# One nanobody paratope, residue by residue: a pterin dehydratase case study

The target is a putative pterin-4-alpha-carbinolamine dehydratase from Ephemeroptericola cinctiostellae, and the binder is a nanobody. Everything said here about structure and binding is computed, taken from a model's scoring of the interface, and none of it has been measured.

Target sequence: MVDVSDELKNSVECLSGWDHDVLFSMIHKTFVFKNFNQAFGFMTRVALYAEQVNHHPDWRNAWNTVHVILTTVDVGGLTIKDVAMAEFMDGVHSQIQAF

Starting binder, the first reference, numbered sequentially along the chain: DVQLQASGGGSVQAGGSLRLSCVASQNIADFLVMGWYRQVPGSQRERVALIMLRGTYYAGSVEGRFTISRDNAKNSIYLQMNNLKPEDSAVYYCRALRGKGYWGQGTQVTVSS

## Step 1: G35T and G55S

This step swaps G35T in CDR1 and G55S in CDR2, and the verdict is a predicted impaired binder. In the reference, G35 only grazes the target's F24, and G55 has no steady partner. The model cannot place either new side chain reliably, so the contacts do not explain the loss or divide the blame. The reference stands.

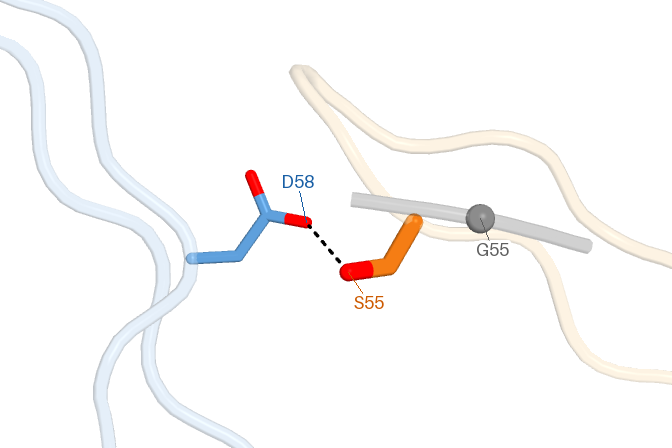
Close-up of G55S, with the old residue in gray, the new one in orange and the target's D58 in blue. Here and below, any dashes link polar atoms that lie close in one sampled model; the text counts only contacts that most of the models share.

## Step 2: L97F

By the model's estimate, L97F in CDR3 appears to compromise binding. The reference's L97 lies against the target's D21, F24 and H28. No dependable position emerges for F97. Perhaps the larger, flat aromatic ring does not fit where leucine did. L97 stays.

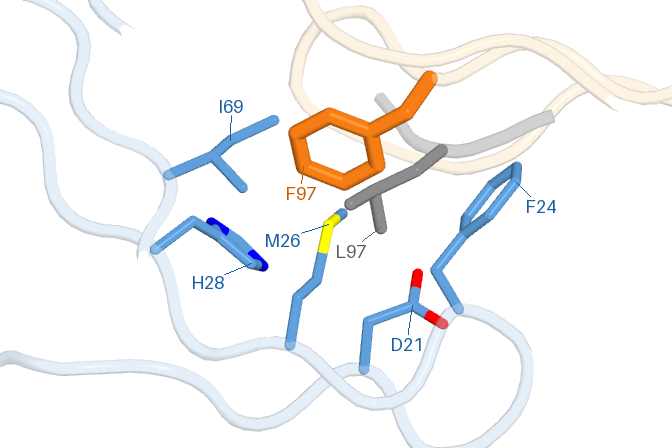
Close-up of L97F beside the target's D21, F24, M26, H28 and I69.

## Step 3: V33L

V33L, in CDR1, is expected to disfavor complex formation. V33 nestles against F24 and M26 of the target, a nonpolar pairing. Leucine is nonpolar too, but larger, and the model finds no convincing placement for it; limited room is a possible reason. The reference keeps V33.

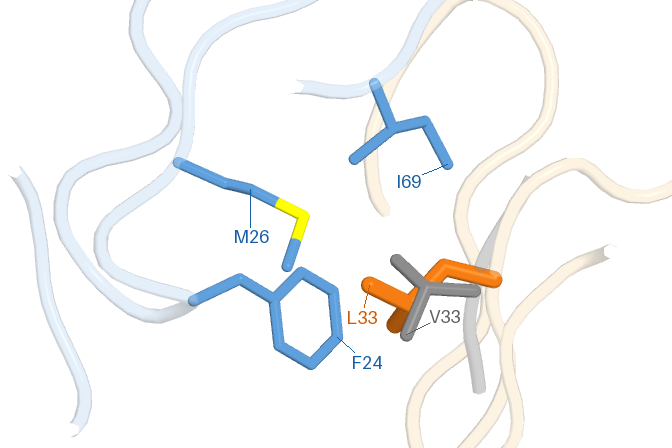
Close-up of V33L beside the target's F24, M26 and I69.

## Step 4: V33I, M52E and A96T

Consider V33I in CDR1, M52E in CDR2 and A96T in CDR3 together: relative to the reference, predicted affinity is lowered. V33 touches the target's F24 and M26, M52 touches M26 and D58, and A96 just brushes F24. None of the replacements has a trustworthy pose. One plausible handicap is M52E, which puts a negative charge near the negative D58, but the three effects cannot be separated. All three are dropped.

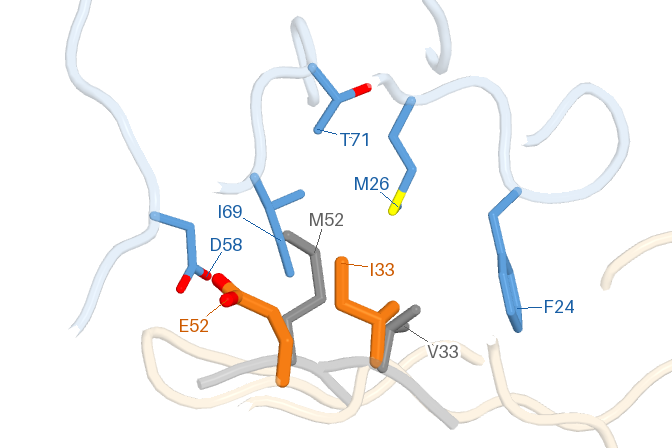
Close-up of V33I and M52E, laid onto the earlier design's pose, with the target's F24, M26, D58, I69 and T71.

## Step 5: G101L

For binding to the target, G101L in CDR3 is predicted to be harmful. G101 has only a fleeting contact with the target's D21. Leucine adds a bulky nonpolar side chain near that charged residue, which may be a poor match, though its modelled position is too uncertain to confirm this. G101 remains.

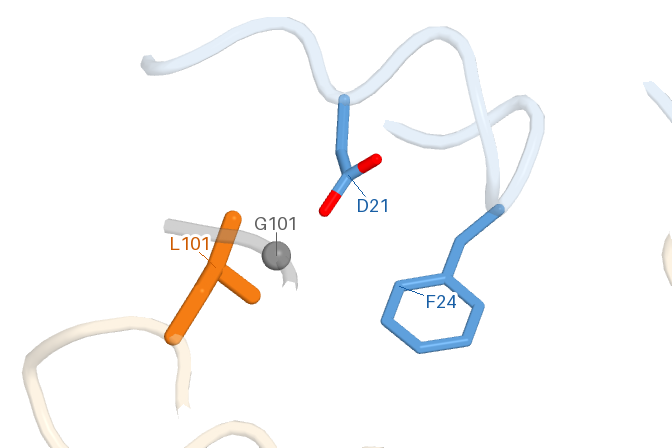
Close-up of G101L beside the target's D21 and F24.

## Step 6: L97F and G99N

Judged against the reference, the CDR3 pair L97F and G99N is predicted to confer diminished binding. L97 again gives up its contacts with the target's D21, F24 and H28, while G99 had merely skimmed D19 and H28. Neither new residue settles into a credible pose. L97F also fell short alone, so it may contribute here; what G99N does is unresolved. The reference is unchanged.

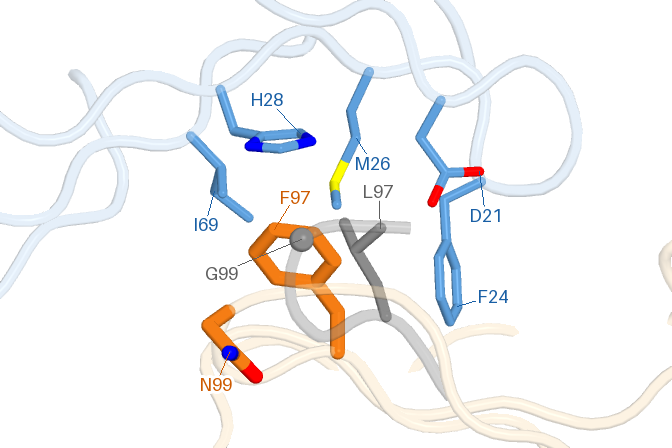
Close-up of L97F and G99N, with the target's D21, F24, M26, H28 and I69.

## Step 7: M52L and A96P

The verdict on M52L in CDR2 with A96P in CDR3 is another predicted impaired binder. M52 rests on the target's M26 and D58; A96 has a glancing contact with F24. Leucine keeps the nonpolar character of methionine, so polarity alone is unlikely to explain the result. Proline could stiffen the CDR3 backbone, but with no reliable pose the cause stays open. Neither swap is kept.

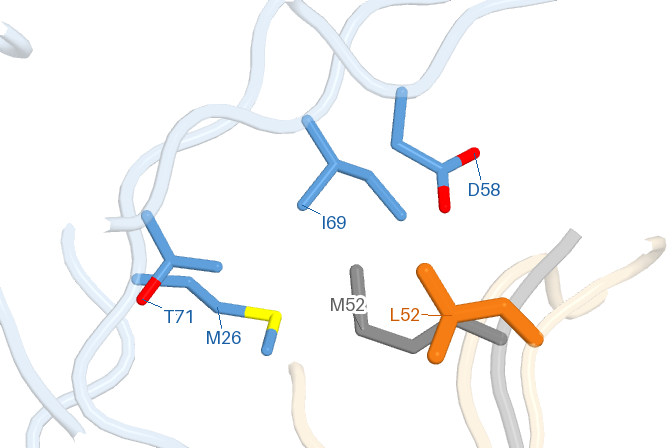
Close-up of M52L, laid onto the earlier design's pose, with the target's M26, D58, I69 and T71.

## Step 8: L97I and G99S

By the model's estimate, L97I and G99S, both in CDR3, appear to compromise binding. Isoleucine matches leucine in size and polarity but branches differently, so the contacts L97 makes with the target's D21, F24 and H28 may depend on side-chain shape. G99S changes a residue that hardly meets D19 and H28, and its share is unknown. The model commits to no pose for either, and the reference stays put.

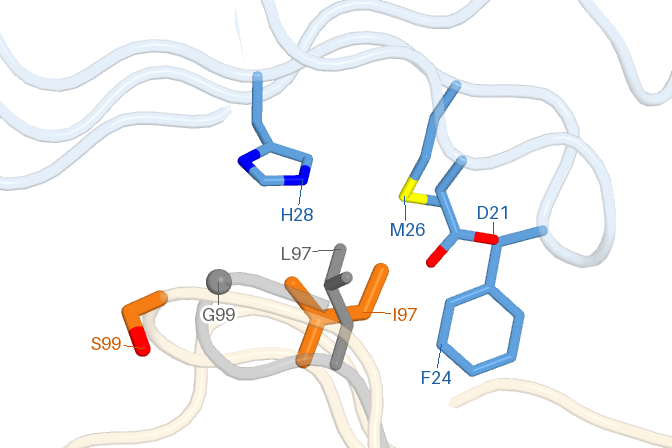
Close-up of L97I and G99S, with the target's D21, F24, M26 and H28.

## Step 9: L53R, Y57D and G99R

The combination of L53R and Y57D in CDR2 with G99R in CDR3 likely disfavors complex formation, the model predicts. L53 sits on the target's R60, Y57 on V73, and G99 lightly touches D19 and H28. L53R would bring positive charge towards the positive R60, and Y57D trades an aromatic ring beside nonpolar V73 for a small charged group. Either could hurt, but no confident placement backs the inference. All three are set aside.

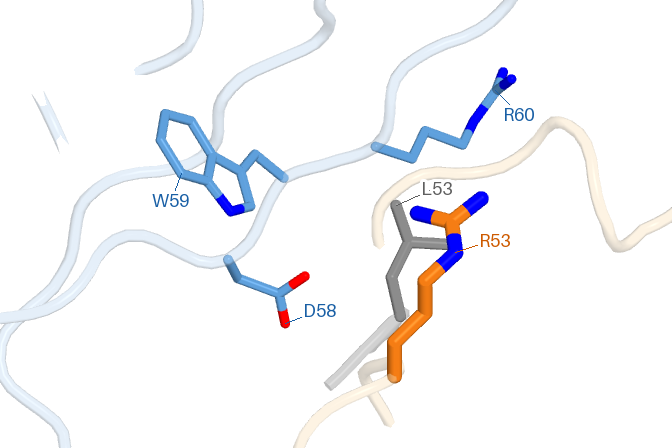
Close-up of L53R beside the target's D58, W59 and R60.

## Step 10: L97A and G101V

Consider L97A and G101V in CDR3: relative to the reference, predicted affinity is lowered. Alanine is much smaller than leucine and probably cannot cover the target's D21, F24 and H28 as L97 does. G101V adds bulk where glycine only grazes D21. The pose is unresolved, and so is the split between the two. L97 and G101 both stay.

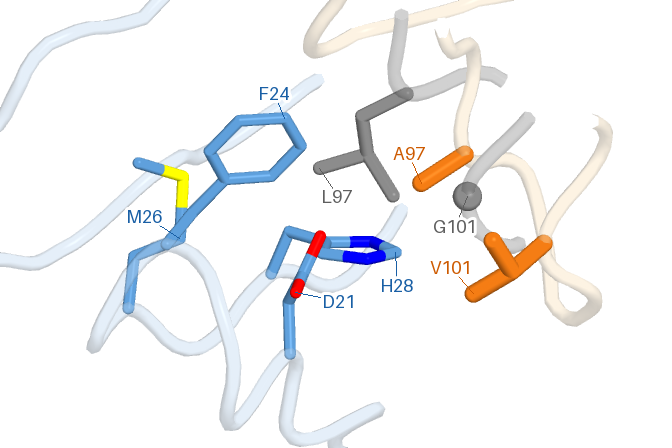
Close-up of L97A and G101V, with the target's D21, F24, M26 and H28.

## Step 11: L53P and L97V

For binding to the target, L53P in CDR2 with L97V in CDR3 is predicted to be harmful. L53 contacts the target's R60, and L97 contacts D21, F24 and H28. Valine is nonpolar but shorter than leucine, so it may reach less of that surface; proline may constrain the CDR2 loop. Neither residue is placed with confidence, and the reference does not change.

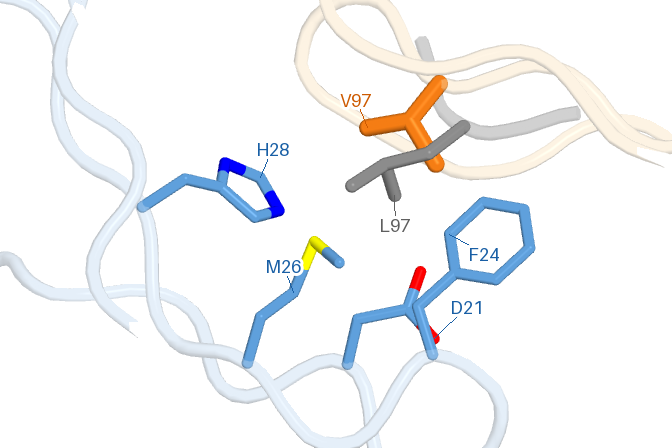
Close-up of L97V beside the target's D21, F24, M26 and H28.

## Step 12: G55S and Y57W

Judged against the reference, the CDR2 pair G55S and Y57W is predicted to confer improved binding. S55 now hydrogen-bonds to the target's D58 through both backbone and side chain, where G55 had no steady contact. W57 keeps Y57's contact with V73 and adds G76, as a larger aromatic surface might. Nearby, L53 gains contacts with D58, W59 and I69, while M52 loses D58. The pair's effects are not separated; both swaps enter the reference.

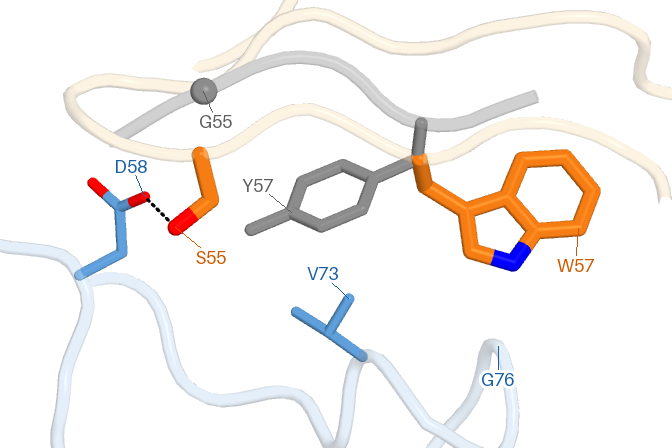
Close-up of Y57W and G55S, with the target's D58, V73 and G76.

## Step 13: A29F and G99K

A29F in CDR1 and G99K in CDR3 together give a predicted improved binder. Residue 29 keeps its backbone hydrogen bond to the target's R60, and the phenylalanine ring now also lies against that arginine. K99, like G99, touches H28 only faintly. The added aromatic surface at 29 is the likelier source of the gain, though neither swap is tested alone. Both are carried forward.

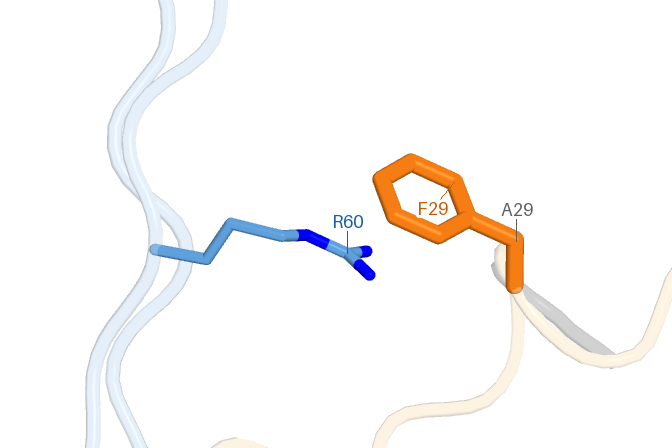
Close-up of A29F beside the target's R60.

## Step 14: R54V

By the model's estimate, R54V in CDR2 appears to boost binding. The starting design's R54 formed a salt bridge with the target's D58, but in the current reference only its backbone hydrogen bond to D58 remains. V54 keeps that bond, which does not rely on the side chain, and adds side-chain contact with D58. The arginine's charge may therefore have been dispensable. V54 joins the reference.

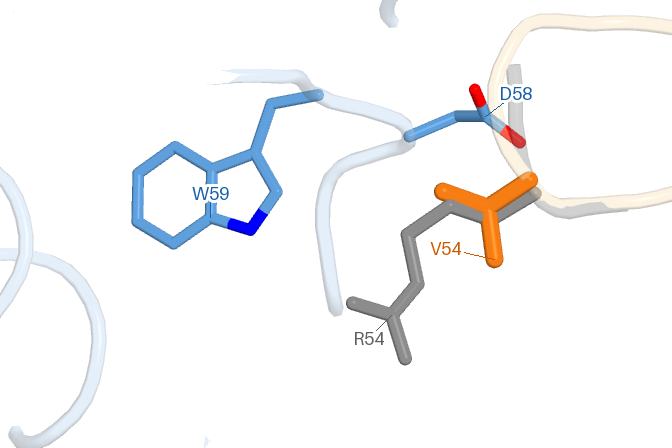
Close-up of R54V beside the target's D58 and W59.

## Step 15: F29A, S55G and W57Y

Returning three positions to their original residues, F29A in CDR1 with S55G and W57Y in CDR2, likely disfavors complex formation, and the predicted drop is large. A29 keeps its backbone bond to the target's R60 but loses the ring contact. G55 keeps its backbone bond to D58 without the side-chain one. Y57 meets V73 and G76 only weakly. Less aromatic surface and one fewer polar contact fit the decline, though the shares are unknown. F29, S55 and W57 stay.

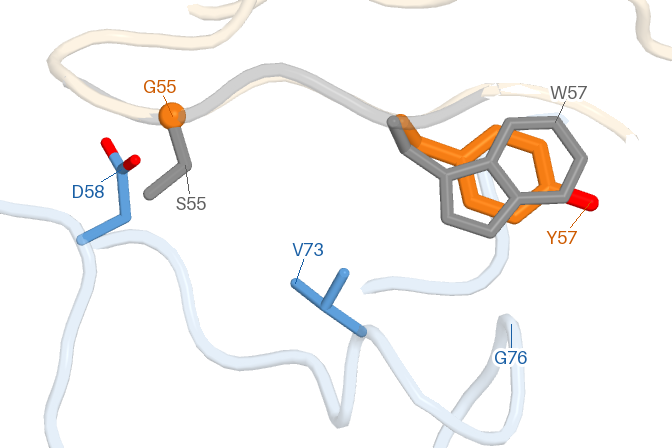
Close-up of W57Y and S55G, with the target's D58, V73 and G76.

## Step 16: F31M, V33A and R98K

Consider F31M and V33A in CDR1 with R98K in CDR3: relative to the reference, predicted affinity is raised, and by a wide margin. Residue 31 has no steady target contact before or after, and K98 loses R98's faint touch on H28. A33 still rests on the target's F24 and M26, and its smaller size may ease the fit. The unswapped R47 gains hydrogen bonds to the backbone of L23 and to S25, plus contact with F24. Which swap prompts this is unclear. All three are adopted.

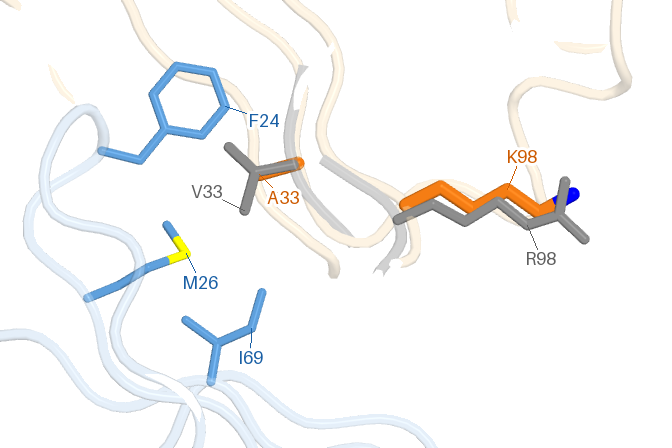
Close-up of V33A and R98K, with the target's F24, M26 and I69.

## Step 17: G35N

For binding to the target, G35N in CDR1 is predicted to be strongly harmful. N35 presses on the target's F24, which G35 only skimmed. Meanwhile Y37 loses its contacts with L23 and F24, and R47 loses a hydrogen bond to the backbone of L23. New contacts from M52 to D58, L97 to M26 and the G101 backbone to D21 do not compensate. The bulkier, polar asparagine probably disturbs its neighbors. G35 is retained.

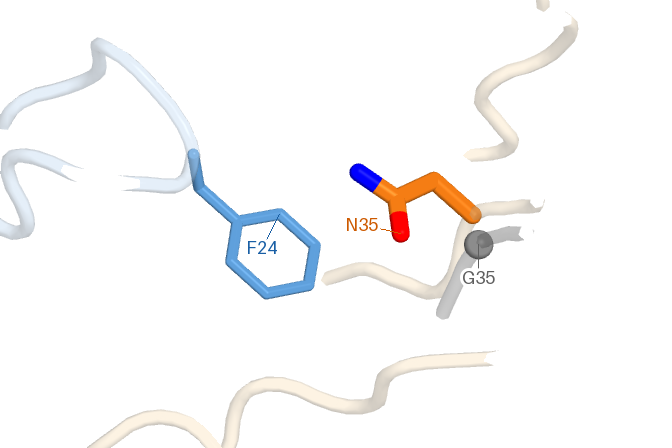
Close-up of G35N beside the target's F24.

## Step 18: F29E and S55N

Judged against the reference, F29E in CDR1 with S55N in CDR2 is predicted to confer essentially no change in binding. E29 keeps the backbone bond to the target's R60 but loses the ring's contact; its opposite charge may offset that. N55, also polar, preserves both hydrogen bonds to D58. Because the swaps come together, opposing effects could be hidden. The reference remains as it was.

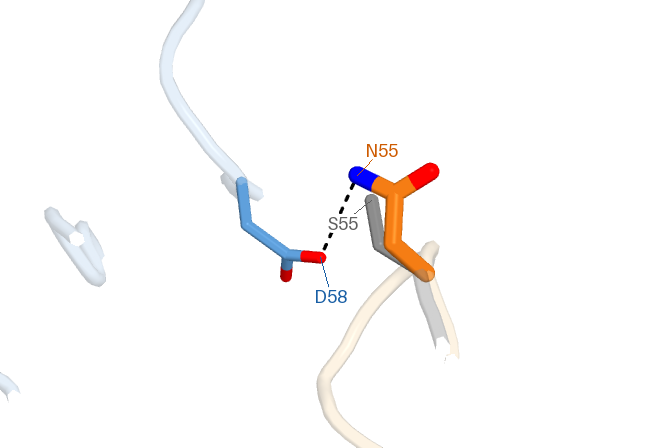
Close-up of S55N beside the target's D58.

## The final design

The best design overall is the reference set at step 16, predicted to be far better than the start. It carries A29F, F31M, V33A, R54V, G55S, Y57W, R98K and G99K.

Final binder sequence: DVQLQASGGGSVQAGGSLRLSCVASQNIFDMLAMGWYRQVPGSQRERVALIMLVSTWYAGSVEGRFTISRDNAKNSIYLQMNNLKPEDSAVYYCRALKKKGYWGQGTQVTVSS

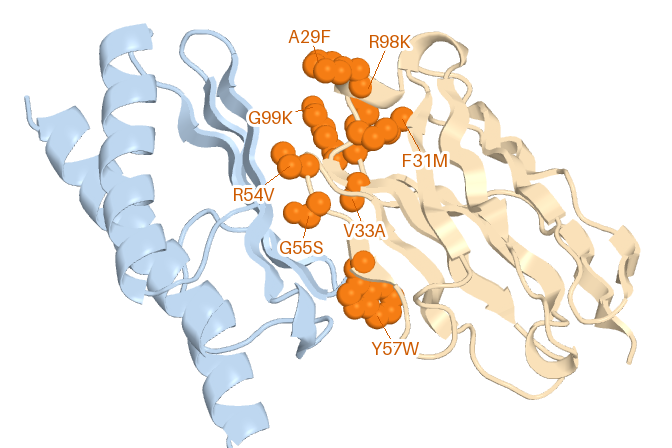
The whole final complex, with the target in pale blue, the binder in pale orange and the side chains that differ from the start as orange spheres.

## What this target wants from a binder

The predictions favor a nonpolar core around the target's F24 and M26. Position 97 wants leucine: phenylalanine fails alone, and isoleucine, valine and alanine all fail in company. Position 33 favors a small nonpolar side chain. Leucine there loses alone and isoleucine loses in a group, while alanine belongs to a winning trio. Keep glycine at 35, where asparagine alone is costly, and at 101, where leucine is.

CDR2 should engage D58 and the surface beside it. A polar side chain at 55 can add to the backbone bond, and serine and asparagine both do so in the model. Serine's record is mixed, however, since it also appears in the losing first step. Position 57 favors a broad aromatic, with tryptophan ahead of tyrosine in paired or grouped swaps. Valine suits 54, leaving the backbone to bond D58. Leucine at 53 and methionine at 52 are best kept, though their replacements were tried only in combinations.

At 29, an aromatic over R60 looks useful, but glutamate may serve as well. At 99, only lysine appears in a winning step, with little contact to explain it.

Y37, R47, L50, R95 and W103 were never swapped. They supply much of the remaining interface, including the salt bridge from R95 to D21, so preserving them is the cautious choice. Above all, the predictions advise against bulk at the tight glycines and against disturbing L97.